The starting design is a 73-residue minibinder directed against a polymerase nucleotidyl transferase domain-containing protein from Geoalkalibacter.

Target sequence: MTTKILDQSRPAKSILDCSKQEIEDFLREKLIRHGVKEAYIFGSYAQNKLTMWSDLDLLIVTESQQSFIERPRQFFDLLDLGIPIDILVYTPEEFQKLRHSDSGFWRSFQENHLRIL

Starting binder sequence: QPPPELVAHAELDIEEDGRRRVVHLVILRDDGGRPTRILVFDLADPDDAELVRPDHPRFAVLLAGAERRRARR

In silico complex, binder last:
């Protein structure tokens, strides 16, 4: 199998092509339909450091029986927004244990996030 | 489950064996920061995910593409 990365000078749709309200309304609508009650945007979006190349960083708290790395698949309808989305899914129990951890990620998350549900 | 700093996502437009695909990657790293697994979701058929390990020739190519896309963030 031969794999080539196709070089693009910029994404077809940028996160900057959407208002924050459009993004947040879209996410809320979709996540509510999934039965999600707790979710956060973090990263460059929450820090007001978006560029045309930025991903939307999303953390979802919901029950799941899937392995951690398979969980994002159930939320790929969010990609209908047309921008790249980083999707992390934790169970409520996992999130409760981890959210105050003394790691670089969790410290940064605690300092800079937006709760949308 | 892994710490979230050891999980990265990227969306890539690729060509494999003459076919164009848009894929979403989930990249797992170990505690030393070394990438250990890439889960590849074809967005045209996301139920058919592929697990790529470091010994597969695709691994280095996909990783480099993902790192390049993420460096623009």
């Amino acid at each position: 199998m031969t794999t080539k990365i196709l070089d693009q000078s910029r994404p077809a749709k940028s996160i900057l092509d959407c208002s924050k309200q459009e993004i947040e309304d879209f996410l809320r609508e979709k996540l509510i339909r999934h039965g999600v009650k707790e979710a956060y945007i973090f990263g460059s979006y929450a820090q007001n450091k978006l560029t045309m190349w930025s991903d939307l960083d999303l953390l979802i708290v919901t029950e799941s029986q899937q392995s951690f790395i398979e969980r994002p698949r159930q939320f790929f309808d969010l990609l209908d927004l047309g921008i790249p989305i980083d999707i992390l899914v934790y169970t409520p129990e996992e999130f409760q244990k981890l959210r105050h951890s003394d790691s670089g990620f969790w410290r940064s998350f605690q300092e800079n996030h937006l709760r949308i549900l | 489950q892994p710490p979230p700093e050891l999980v990265a996502h990227a969306e890539l437009d690729i060509e494999e064996d003459g076919r164009r695909r848009v894929v979403h990657l989930v990249i797992l790293r170990d505690d030393g920061g070394r990438p250990t697994r890439i889960l590849v979701f074809d967005l045209a058929d996301p139920d058919d995910a592929e697990l790529v390990r470091p010994d597969h020739p695709r691994f280095a190519v996909l990783l480099a593409g993902a790192e390049r896309r993420r460096a623009r963030r």

The binder's first strand pairs with the target's N-terminal segment through backbone hydrogen bonds to K4 and L6. Its opening loop lies against target F68, F105 and W106, its sheet covers the target helix bearing I69, P72 and F76, and arginines near its C-terminus meet target aspartates. All structures are computed, and every reported effect rests on a model's assessment of the interface, not on measurement. Each candidate is made from, and compared with, the best design so far, called the template. Mutations always refer to the binder.

## Candidate 1: Q1M

We begin with Q1M, which leaves predicted binding about the same. Methionine keeps the N-terminal glutamine's contacts with target F68, Y90 and E94 and also reaches L98. A nonpolar chain suits these mostly hydrophobic neighbours, but the extra contact brings no evident benefit, and Q1 stays.

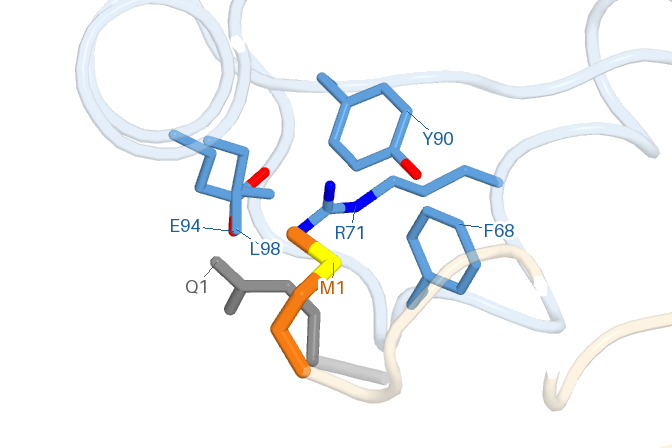
Q1M near target F68, Y90, E94 and L98, with the old side chain gray, the new one orange and target residues blue. The close-ups each come from a single predicted structure, whose polar contacts are dashed; a bond that most other predictions lack is treated as absent in the text.

## Candidate 2: R20V

R20V appears neutral for predicted binding. Valine, on the second strand, touches target L6 as arginine did, suggesting that this contact needs no charge. Nearby, binder D13 loses its hydrogen bond to target Q8, and binder D17 loosens from M1 and T2. The template is unchanged.

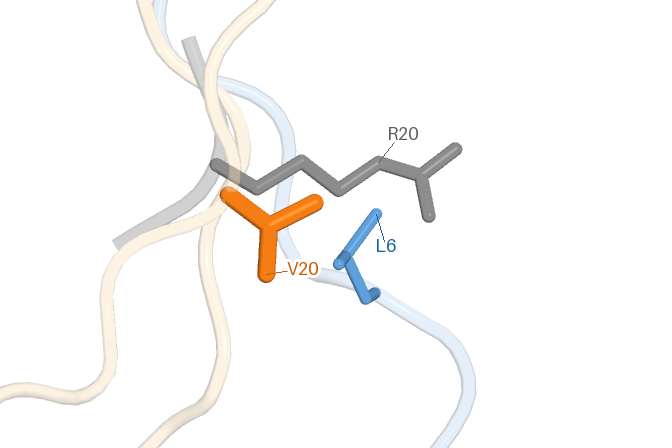
R20V beside target L6.

## Candidate 3: Q1Y and I14Q

Carrying Q1Y and I14Q, the binder is expected to attach far less firmly, and both are discarded. The model cannot place this variant reliably. Tyrosine may crowd the site at target F68 and Y90, or glutamine may destabilize the first strand, where isoleucine only grazed the target; neither is isolated.

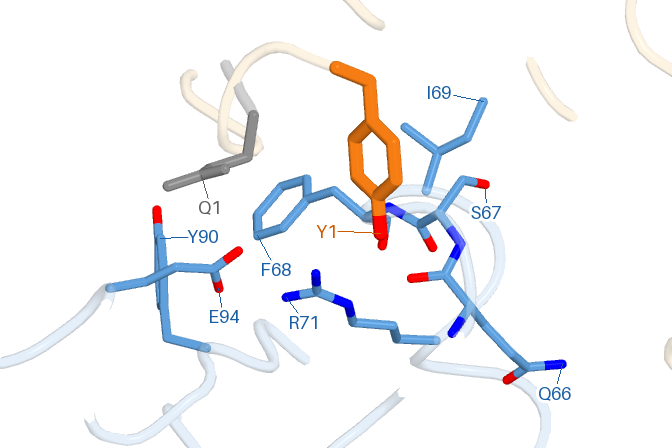
Q1Y laid onto the template's pose, near target F68, Y90 and E94.

## Candidate 4: E5K and F41Y

Consider E5K with F41Y, which worsens predicted binding and is rejected. The first reverses a charge beside target F105; the second adds a hydroxyl to a third-strand ring resting on target R73 and F76. With no dependable pose for the variant, the cause remains open.

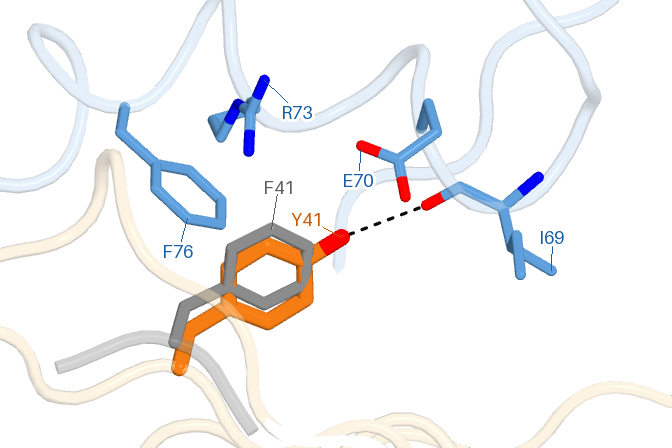
F41Y with target I69, E70, R73 and F76.

## Candidate 5: P4W and R72S

Predicted affinity after P4W and R72S is greatly reduced, and neither is kept. A bulky ring replaces the proline against target F105 and W106, while serine cannot reproduce the helical arginine's salt bridge to target D7 and is probably too short to reach W53. Either could matter, and the variant's placement is uncertain.

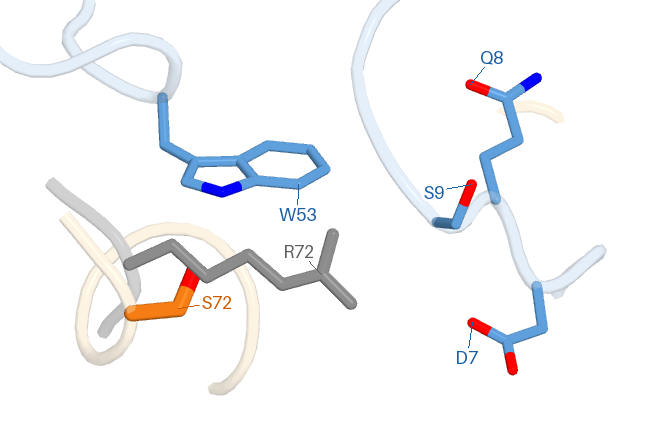
R72S laid onto the template's pose, near target D7, Q8 and W53.

## Candidate 6: E11Q

We turn to E11Q, which helps predicted binding. The first-strand glutamate scarcely reached target P84, whereas glutamine settles against it, plausibly because a neutral amide is easier to bury there. Elsewhere, binder E5 gains hydrogen bonds to target S103 and the F105 backbone, and binder L28 meets target I69. This candidate becomes the template.

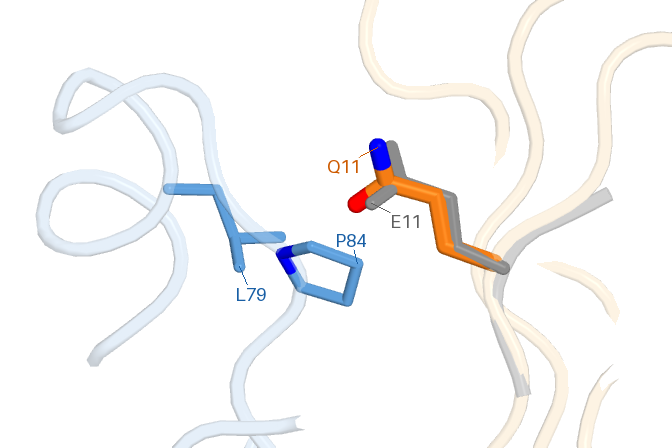
E11Q beside target L79 and P84.

## Candidate 7: H24Y

H24Y emerges as a large gain for predicted binding. Histidine, on the second strand, touched target F76; tyrosine keeps that contact, adds P72 and hydrogen-bonds to the I87 backbone. The longer ring seems to fill a hydrophobic site while delivering its hydroxyl to a polar partner. Binder H9, F41 and P46 also gain contacts, and Y24 is carried forward.

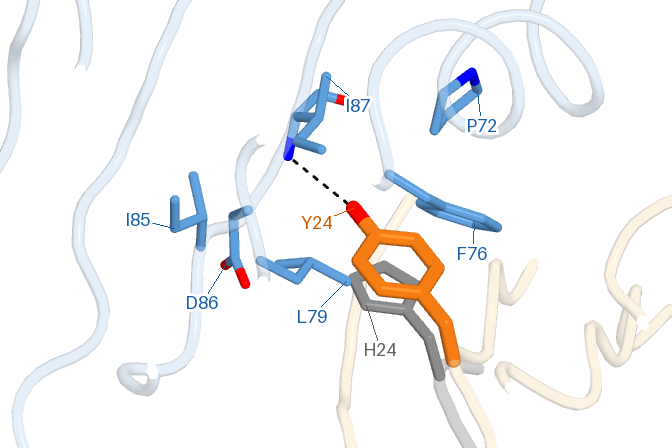
H24Y among target P72, F76 and I87.

## Candidate 8: H9F

With H9F, the binder is expected to hold about as firmly as before. Phenylalanine, on the first strand, retains histidine's contacts with target D86 and L88 and adds I87. Binder Y24 trades target P72 for L79 and a hydrogen bond to the I85 backbone. Histidine's polarity thus seems dispensable, but H9 stays.

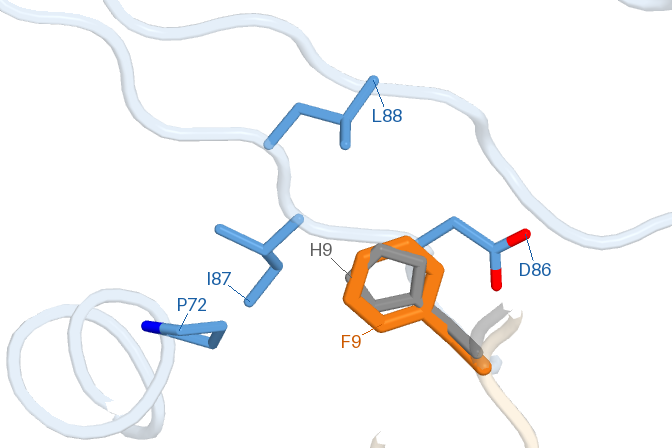
H9F beside target D86, I87 and L88.

## Candidate 9: Y24P

Next is Y24P, which sharply worsens predicted binding and is dropped. Proline still touches target F76 but loses P72 and the hydrogen bond to I87. Lacking a backbone amide hydrogen, it may also distort the strand. Binder E5 loses its hold on target S103 and F105, and new contacts with target T3 and R73 do not compensate.

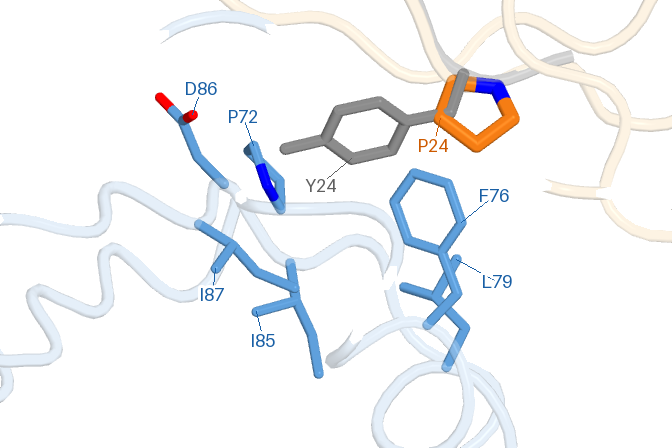
Y24P among target P72, F76 and I87.

## Candidate 10: L39R

Computed affinity after L39R is essentially unchanged. Arginine preserves the third-strand leucine's contacts with target I69 and E70 and forms a salt bridge with E70. It also approaches the positive target R73, so attraction and repulsion may cancel. L39 is retained.

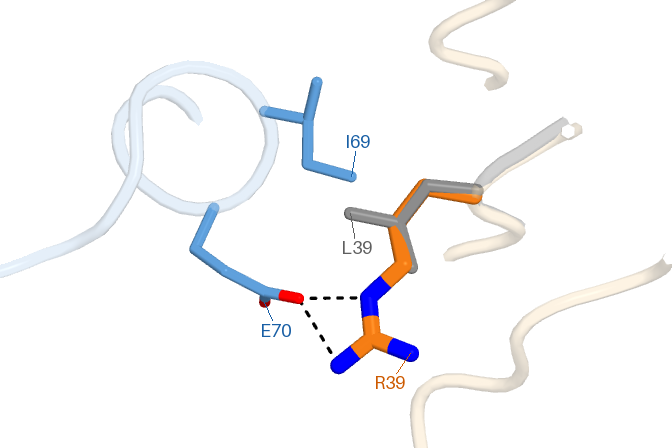
L39R beside target I69 and E70.

## Candidate 11: D13A and I14V

We come to D13A with I14V, which makes little difference to predicted binding. Alanine gives up the hydrogen bond to target Q8 but maintains backbone pairing with L6, probably the more important interaction. Valine, like isoleucine, only brushes the target's N-terminal strand. Neither is adopted.

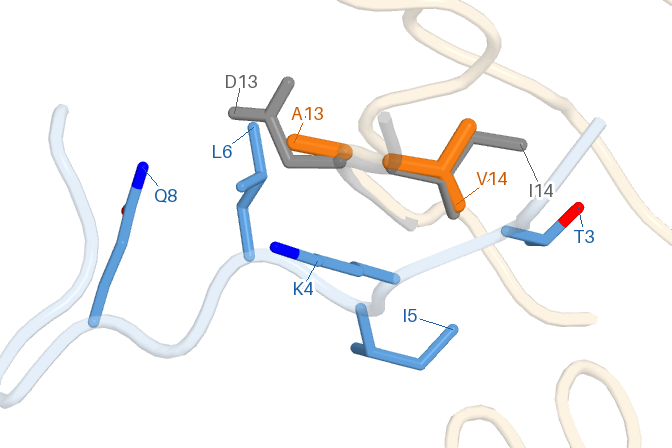
D13A and I14V along target T3 to L6 and Q8.

## Candidate 12: L43Y

L43Y registers as a large loss for predicted binding. Tyrosine keeps this loop's contacts with target F76 and L79 and adds a hydrogen bond to D80, but binder P46 loses its contact and backbone hydrogen bond with target R73. The larger ring may displace the loop, although the contacts hardly explain so steep a decline. L43 stays.

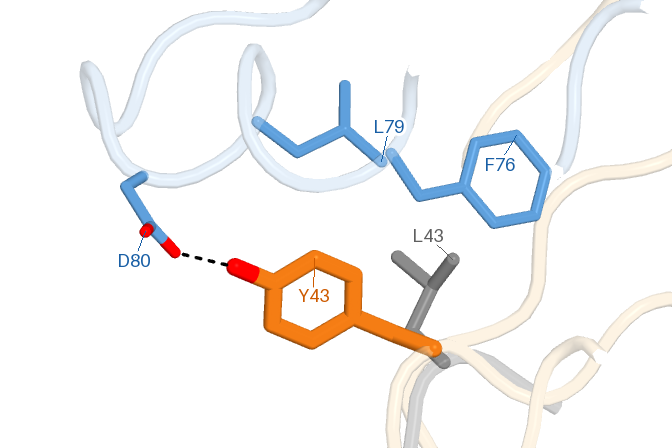
L43Y with target F76, L79 and D80.

## Candidate 13: R72K

Bearing R72K, the binder should, by prediction, attach with similar firmness. Lysine still touches target W53 and hydrogen-bonds to the Q8 backbone, but the salt bridge to D7 disappears. That bridge appears expendable when a long, positive side chain remains. The template keeps arginine.

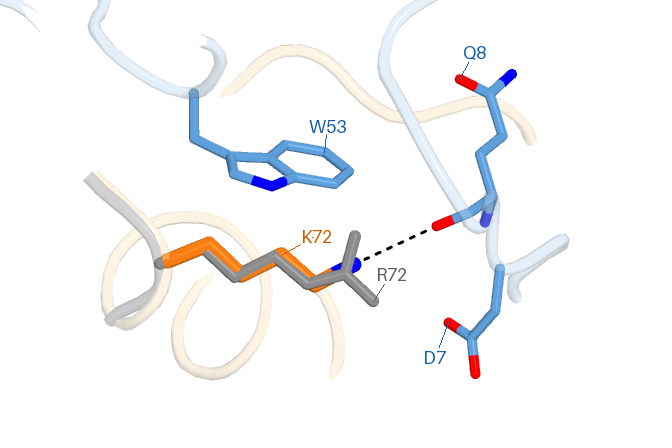
R72K near target D7, Q8 and W53.

## Candidate 14: H9Y and R69V

Consider H9Y with R69V, which improves predicted binding and becomes the template. Tyrosine lies against target D86 and L88 as histidine did, while valine, in the helix, gives up arginine's salt bridge to target D55 and hydrogen bond to the W53 backbone. Binder Q1 reaches target L98, and binder Y24 adds L79 and the I85 backbone. Similar additions accompanied Q1M and H9F without benefit, so the contacts leave the gain unexplained, and neither mutation can be credited alone.

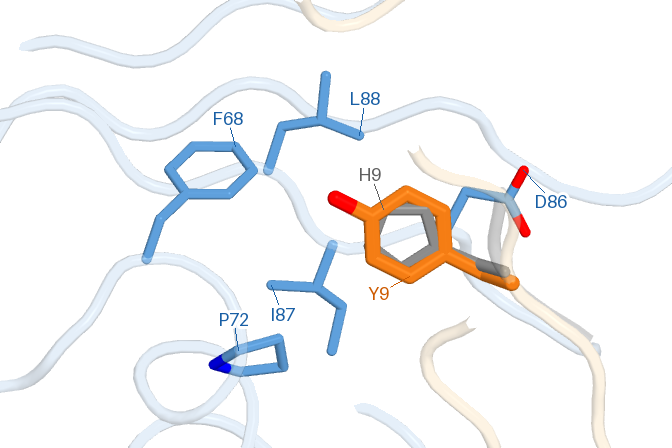
H9Y near target D86, I87 and L88.

## Candidate 15: D13N

Modelled affinity after D13N is about the same. Asparagine loses the hydrogen bond to target Q8, rests against L6 and preserves the backbone pairing. As with alanine, the main chain seems to do the work here, and D13 remains.

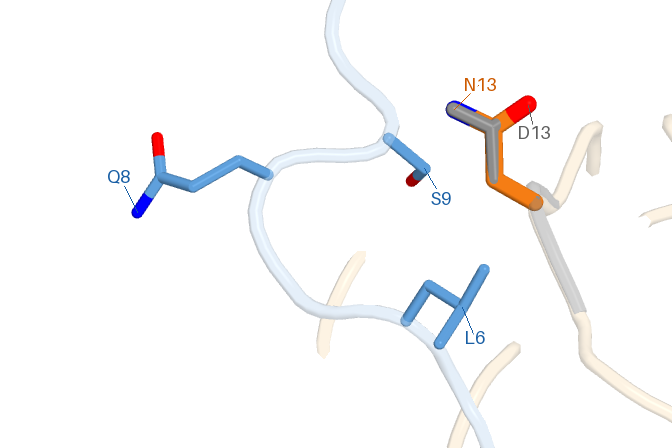
D13N near target L6 and Q8.

## Candidate 16: R58N

We turn to R58N, which has no clear effect on predicted binding. The helical arginine hardly reached target T3, whereas asparagine hydrogen-bonds to it. Binder D17 meanwhile loses its hydrogen bonds to target T2, perhaps offsetting the addition. The mutation is not kept.

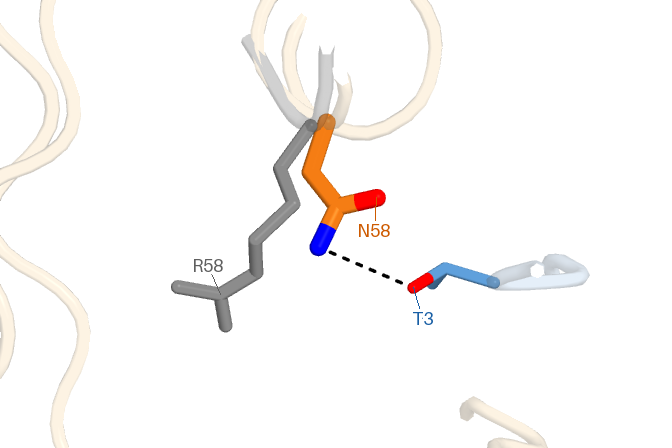
R58N beside target T3.

## Candidate 17: R68K

R68K appears inconsequential for predicted binding. Lysine reproduces the helical arginine's contact and salt bridge with target D7, suggesting that either positive side chain serves. Binder E15 loses its salt bridge to target K4 without evident cost, and the template stands.

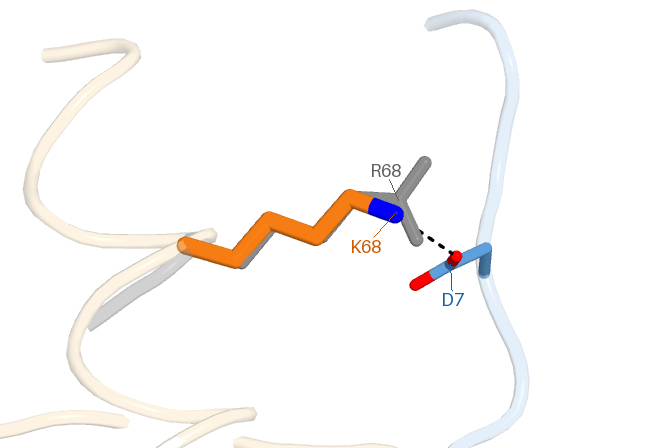
R68K beside target D7.

## What the predictions favor

The best design overall is candidate 14, which carries H9Y, E11Q, H24Y and R69V and is predicted to bind far better than the starting design, with a confidently modelled interface.

Final binder sequence: QPPPELVAYAQLDIEEDGRRRVVYLVILRDDGGRPTRILVFDLADPDDAELVRPDHPRFAVLLAGAERVRARR

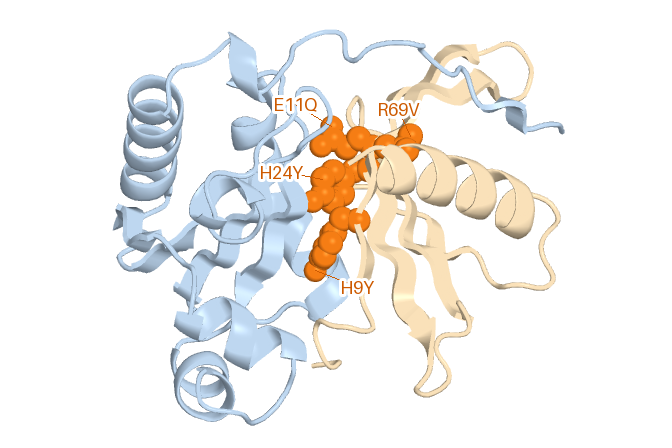
The final complex, with the target pale blue, the binder pale orange and side chains that differ from the start as orange spheres.

The predictions favor a binder that covers the hydrophobic surface around target P72, F76 and L79. The strongest evidence is for tyrosine at binder position 24, which combines ring contact with hydrogen bonds to the target's I85 and I87 backbone. Around it, the model prefers neutral glutamine to glutamate at position 11 and leucine to tyrosine at 43, and accepts several aromatic rings at 9. Valine at 69 is supported only together with Y9.

The best design also retains strand pairing through binder positions 13 and 15, with some freedom of side chain at 13, and positive residues facing target D7, D55 and D86, with lysine acceptable at 68 or 72. Binder P4 and E5 hold the region around target F105, and F41 rests on F76, though none is tested alone.

The mutations to avoid are Y24P, L43Y and the pairs Q1Y with I14Q, E5K with F41Y, and P4W with R72S. An added hydrogen bond or salt bridge at the interface's edge does not by itself promise better predicted binding.